A cysteine in the last strand of the universal stress protein UspA from Comamonadaceae lay at the centre of the site, on a sheet edge flanked by hydrophobic side chains and a helix rich in basic residues. All structures and binding effects described here were predicted by computation, and none was measured.

The target sequence was MTILVAYVPRPEGRAALDKGIEIAKRRQEPLMVVNAGPGGQQEDTSLAAGYEVERVEELLAAQGITAEFKQFVRGKSAVDEINDLVESRDISVLVIGLRRRTAVGKLILGSVAQELLMTVSCPVLCVKAAGA

The series of variants began from this 70-residue minibinder: SFEPLIEGYMVVFLDNLPVKEASRIGIEQVEAILADLEKIKAGLNKKDQRELQKIMNQWVDLKEDFIRGL

Binder Val11, Phe13 and Asp15 extended the sheet through backbone hydrogen bonds to target Val124, Cys126 and Lys128. The binder's third helix covered target Pro123 and Leu125 and reached the basic helix. Each candidate was made from, and compared with, the best binder so far, called the working design.

The first candidate, Val11Tyr/Asp65Tyr, altered a strand residue paired with target Val124 and Cys126 and a helix residue salt-bridged to target Arg27. It ranked lower and could not be placed confidently. Crowding at the strand or loss of the bridge could have been responsible.

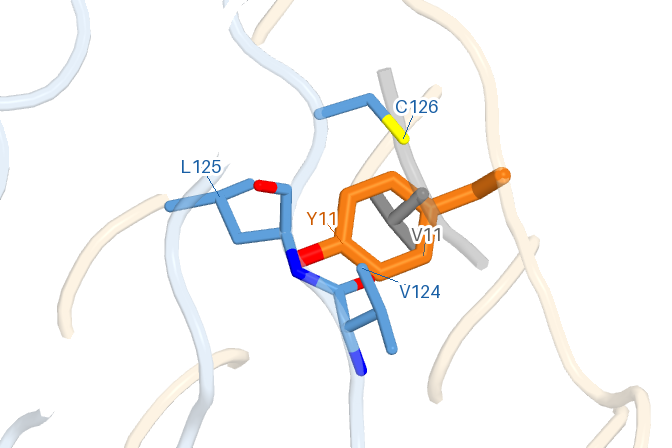
Val11Tyr beside target Val124, Leu125 and Cys126, with the old side chain gray, the new one orange and target residues blue. Each close-up shows one of several predicted models, with close polar atoms joined by dashes; the text counts only contacts that most of the models share.

Asp65Arg reversed the charge of the residue bridged to target Arg27. The candidate scored far below the working design, with no reliable binding geometry, probably because an attraction had become a repulsion between arginines.

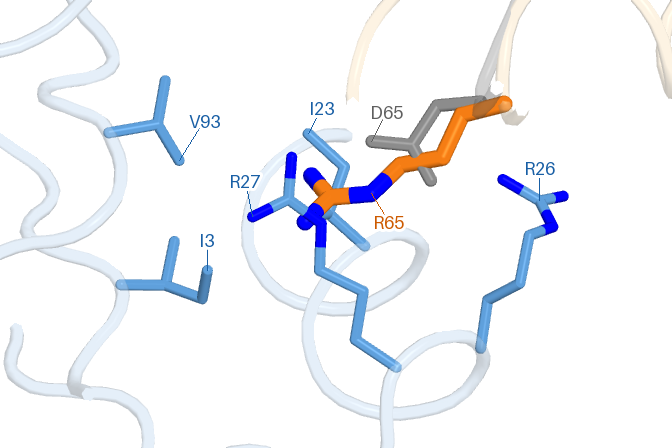
Asp65Arg, overlaid on the earlier pose, near target Ile23, Arg26 and Arg27.

Leu70Phe enlarged the binder's terminal residue, which lay against target Ile23 and Leu125 and hydrogen-bonded to Lys19 through its backbone. The modelled interface deteriorated. Placement was uncertain, but the rigid ring may have been too bulky for this corner.

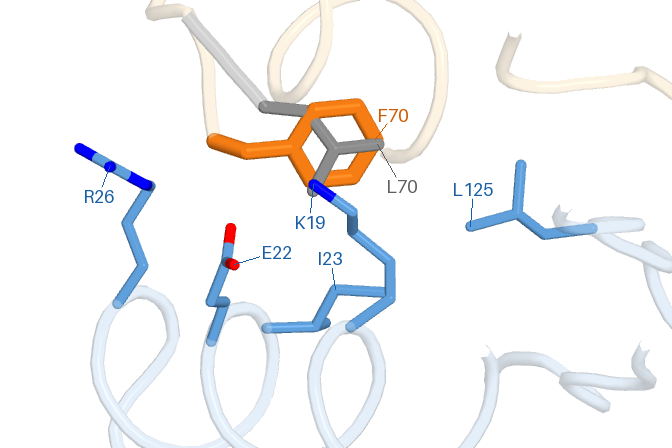
Leu70Phe among target Lys19, Ile23 and Leu125.

In Asp15Pro/Asp61Ala, the first aspartate had shared a backbone hydrogen bond with target Lys128, while the second, on the third helix, had grazed Arg27. The ranking was essentially unchanged, and the pair was not kept. Pro15, lacking an amide hydrogen, lost the bond but rested against Lys128, and binder Leu70 gained packing with target Lys19, perhaps in compensation.

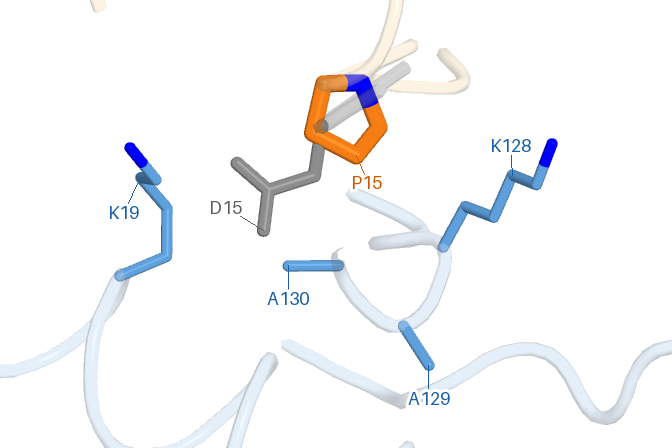
Asp15Pro beside target Lys128, Ala129 and Ala130.

Glu7Arg changed a loop residue lying against target Met118 and Thr119. The modelled interface improved greatly, and this became the working design. Arg7 kept both contacts and hydrogen-bonded to the Thr119 backbone, plausibly because arginine can donate to a carbonyl exposed at a helix end, as glutamate cannot. Elsewhere, binder Asp15 bridged to target Lys19, Asn16 met target Ala130, and the Gly69 backbone bonded to target Arg26, while Leu70 lost its hydrogen bond.

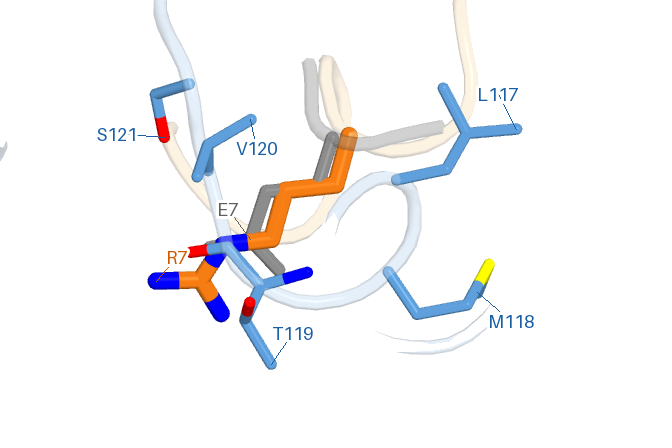
Glu7Arg beside target Met118, Thr119 and Ser121.

Gly8Leu/Gly69Tyr replaced loop glycines whose backbones bonded to target Leu117 and Arg26, respectively. This candidate ranked far lower and had no dependable pose. Either loop may have needed glycine's small size or conformational freedom.

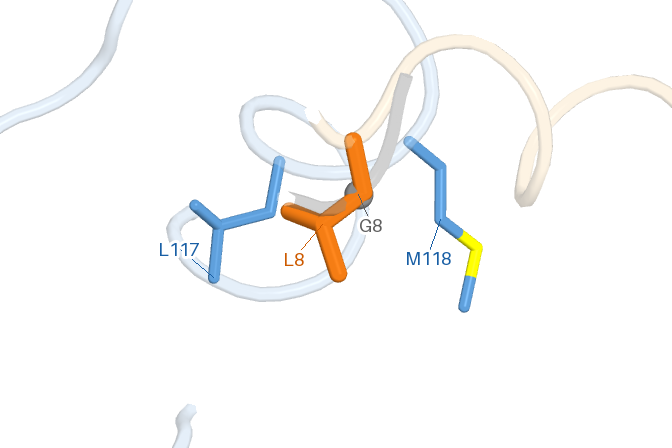
Gly8Leu next to target Leu117 and Met118.

Val11Met/Phe13Tyr altered two strand residues paired with the target backbone, the phenylalanine also touching target Lys19. The modelled interface deteriorated sharply. The pairing survived, Met11 reached target Leu125 and Tyr13 hydrogen-bonded to Lys19, but binder Asp15 lost its salt bridge and Gly69 its hydrogen bond. The hydroxyl may have competed for Lys19, although neither change was tested alone.

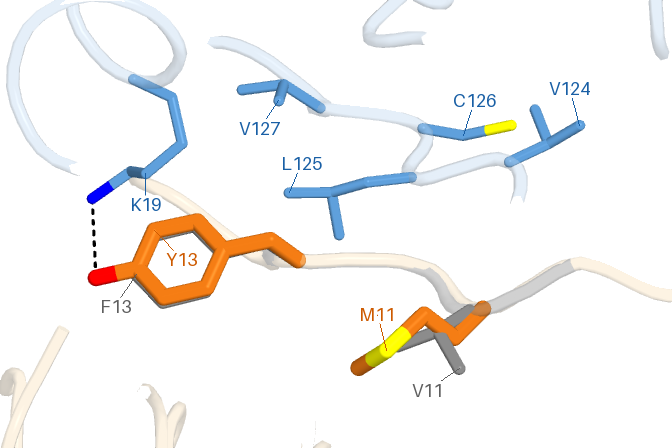
Val11Met and Phe13Tyr with target Lys19 and Val124 to Val127.

Asp61Tyr/Leu70Gln replaced an aspartate that skimmed target Arg27 and a leucine now resting on target Lys19 and Ile23. It scored below the working design. Tyr61 spread over target Met1, Arg27, Glu29 and Ser92, hydrogen-bonding to Glu29, while Gln70 disengaged. The strand gained packing, but binder Ile6 and Met10 lost contacts and Arg7 lost its hydrogen bond, suggesting an unfavorable shift of the binder.

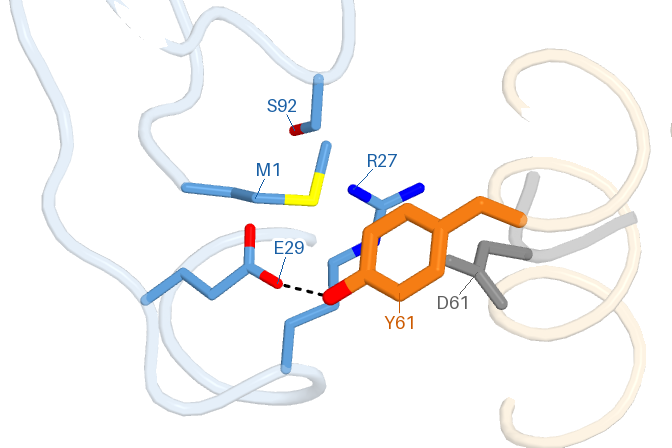
Asp61Tyr among target Met1, Arg27, Glu29 and Ser92.

Arg7His/Trp59Met exchanged the arginine bonded to target Thr119 and the helix tryptophan covering target Pro123. The candidate ranked far lower, and its position on the target was unresolved. Histidine may have lacked the necessary reach, or methionine the broad face that suits a proline ring.

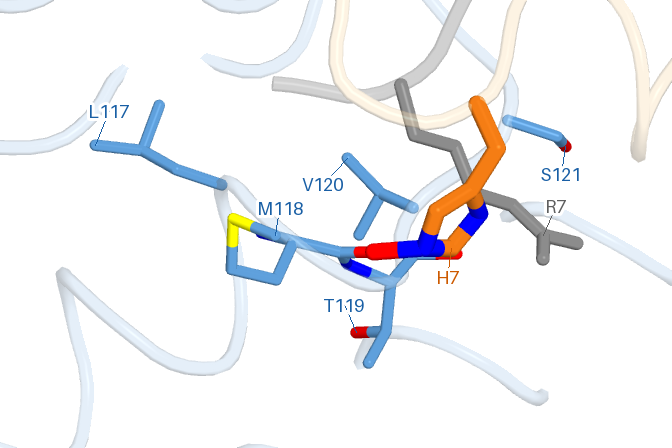
Arg7His near target Met118 and Thr119.

Leu14Asp/Arg68Ala changed a strand leucine lying against target Lys128 and a helix arginine that by then only brushed target Arg26. It scored above the working design, and both changes were carried forward. Asp14 added a salt bridge to Lys128 and Ala68 settled against Arg26, although binder Gly69 lost its hydrogen bond. The new charge pair, relief of arginine repulsion, or both could explain the gain.

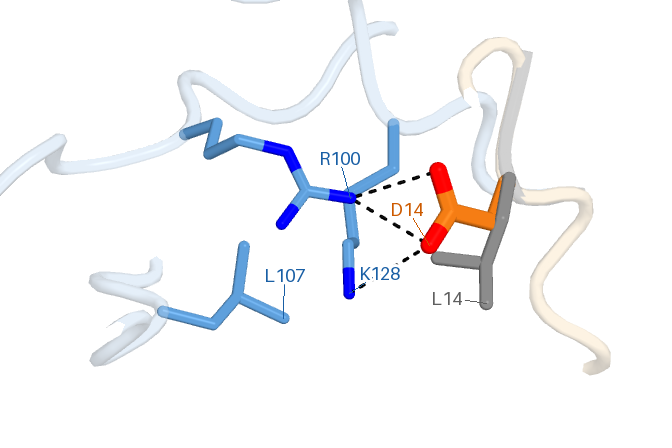
Leu14Asp with target Arg100, Leu107 and Lys128.

Ala68Gln lengthened the side chain resting on target Arg26. The ranking held about level, so alanine stayed. Gln68 kept the contact and added a hydrogen bond to Arg26, which may have been worth little in competition with water.

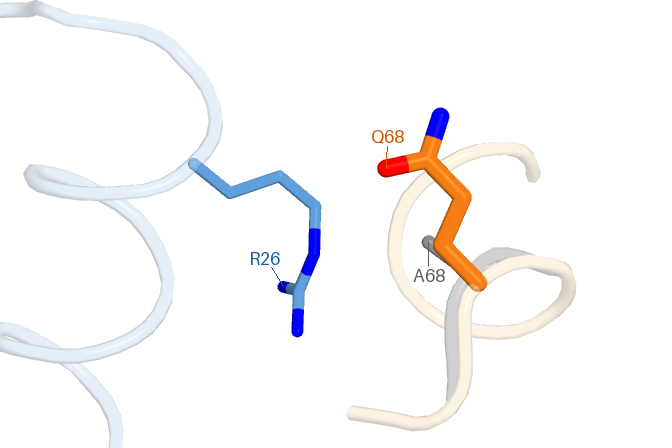
Ala68Gln beside target Arg26.

Asp14Lys reversed the charge paired with target Lys128. The modelled interface deteriorated severely, leaving no trustworthy pose. Repulsion from target Lys128 and nearby Arg100 was the likely cause.

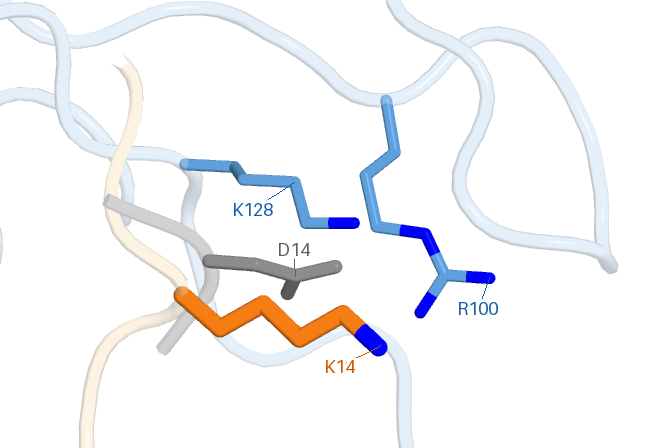
Asp14Lys near target Arg100 and Lys128.

Arg7Phe/Leu62Phe put aromatic rings in place of the arginine on target Met118 and Thr119 and the helix leucine on target Leu125. It scored far below the working design. Phe7 made only glancing contact and no hydrogen bond, whereas Phe62 touched target Val93, Pro123 and Leu125. Binder Gln58 gained a bond to the target's Ile91 backbone, and Asn16 left target Ala130. The loosened loop was a plausible cause, though crowding by Phe62 could not be excluded.

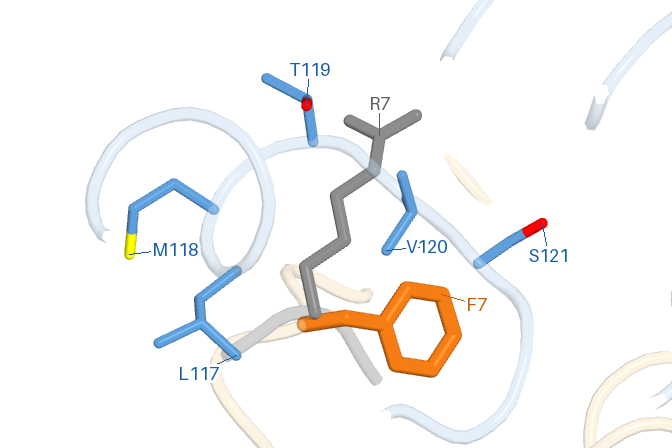
Arg7Phe alongside target Leu117 to Ser121.

Gln58Asp shortened a helix residue in contact with target Met1 and Pro123. The candidate ranked about equally and was not adopted. Asp58 kept Pro123 and traded Met1 for target Ser92, apparently an even exchange.

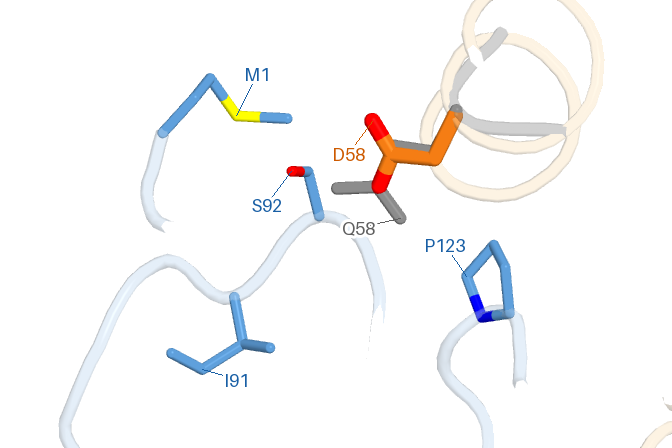
Gln58Asp among target Met1, Ser92 and Pro123.

Asp61Gln/Ala68Tyr altered residues that respectively grazed target Arg27 and lay against Arg26. The modelled interface was neither better nor worse overall, and the working design stood. Gln61 engaged Arg27 more fully while Tyr68 scarcely met Arg26, suggesting tolerant positions or offsetting effects.

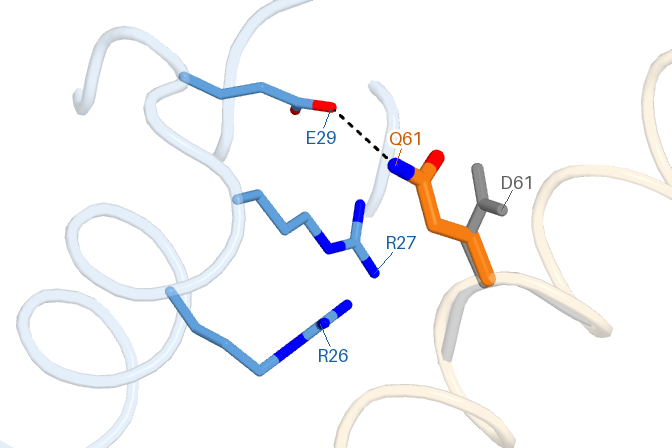
Asp61Gln near target Arg26, Arg27 and Glu29.

Gln58Ile made the residue on target Met1 and Pro123 hydrophobic. It ranked lower. Ile58 kept both contacts and added target Ser92, but binder Ile6, Leu62 and Asp65 lost their packing against target Ser121, Leu125 and Ile23, respectively. Since aspartate had been tolerated, isoleucine's branching close to the backbone may have displaced the helix.

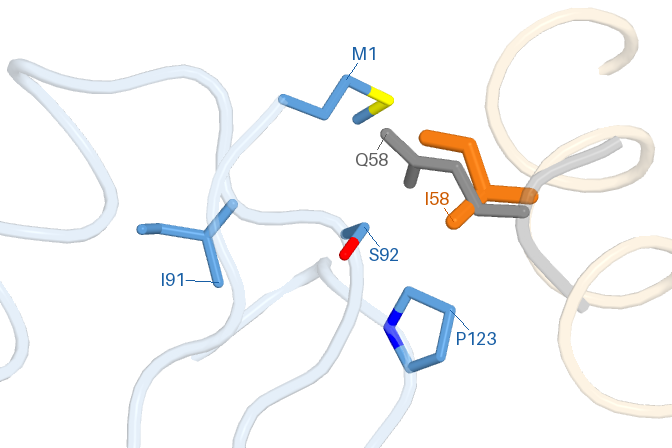
Gln58Ile with target Met1, Ser92 and Pro123.

Tyr9Arg/Asp65Arg replaced a loop tyrosine lightly touching target Leu117 and Val124 and the aspartate that met target Ile23 and bridged to Arg27. The candidate ranked far lower and could not be positioned reliably. Asp65Arg alone had done similarly on the starting design, so repulsion at Arg27 probably sufficed.

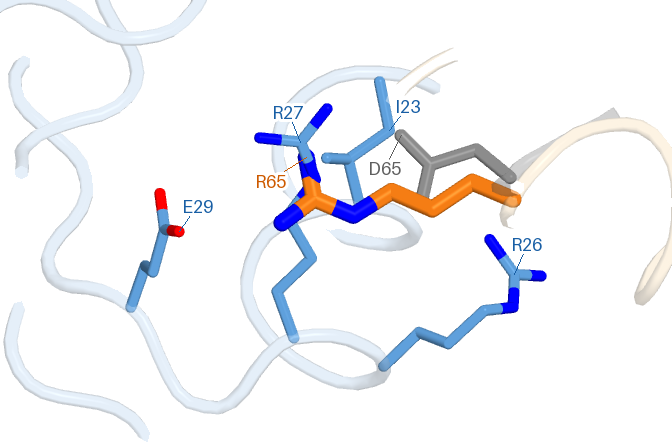
Asp65Arg, overlaid on the earlier pose, beside target Ile23, Arg26 and Arg27.

Leu70Gln, this time alone, replaced the leucine on target Lys19 and Ile23. It scored about level with the working design and was not retained. Gln70 made no lasting target contact, so the leucine's packing appeared dispensable. This pointed to Asp61Tyr as the liability in the earlier pair, although the backgrounds differed.

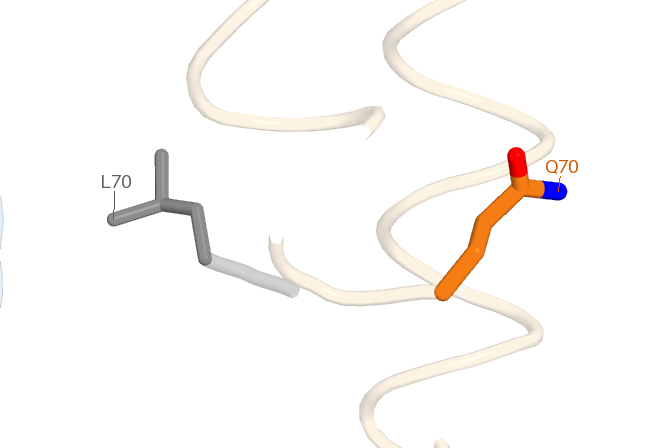
Leu70Gln, with the old binder overlaid on the new pose and no target residue near enough to draw.

The best design overall carried Glu7Arg/Leu14Asp/Arg68Ala, ranked far higher than the start and had a confidently predicted interface. Its sequence was SFEPLIRGYMVVFDDNLPVKEASRIGIEQVEAILADLEKIKAGLNKKDQRELQKIMNQWVDLKEDFIAGL

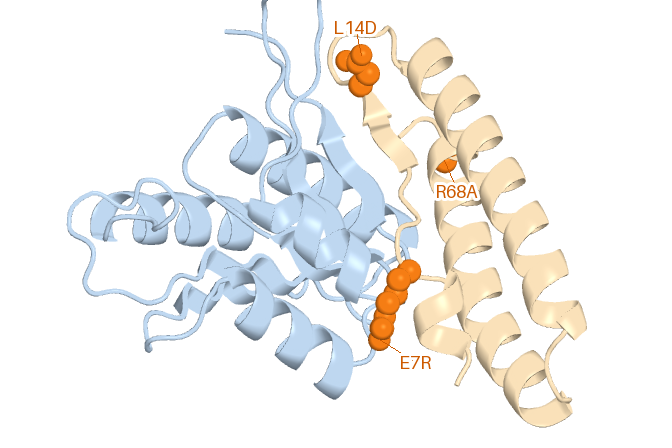
The final complex, with the target pale blue, the binder pale orange and the side chains of Glu7Arg/Leu14Asp/Arg68Ala as orange spheres.

The predictions favored a binder strand paired with target Val124 to Lys128, retaining Val11 and Phe13, with binder Met10, Trp59, Leu62 and Phe66 covering the adjacent hydrophobic surface. Around this core they favored arginine at binder position 7, donating to the target's Thr119 backbone, and aspartates at 14 and 65, facing target Lys128 and Arg27. Binder position 68 accepted neutral residues of several sizes, 58 suited glutamine or aspartate, and 70 leucine or glutamine. The predictions disfavored positive charge at 14 or 65, isoleucine at 58 and phenylalanine at 70. On the weaker evidence of paired changes, they also disfavored tyrosine at 61 and enlarging the loop glycines or strand positions 11 and 13. Added contacts alone were a poor guide to predicted binding when existing ones were lost in exchange.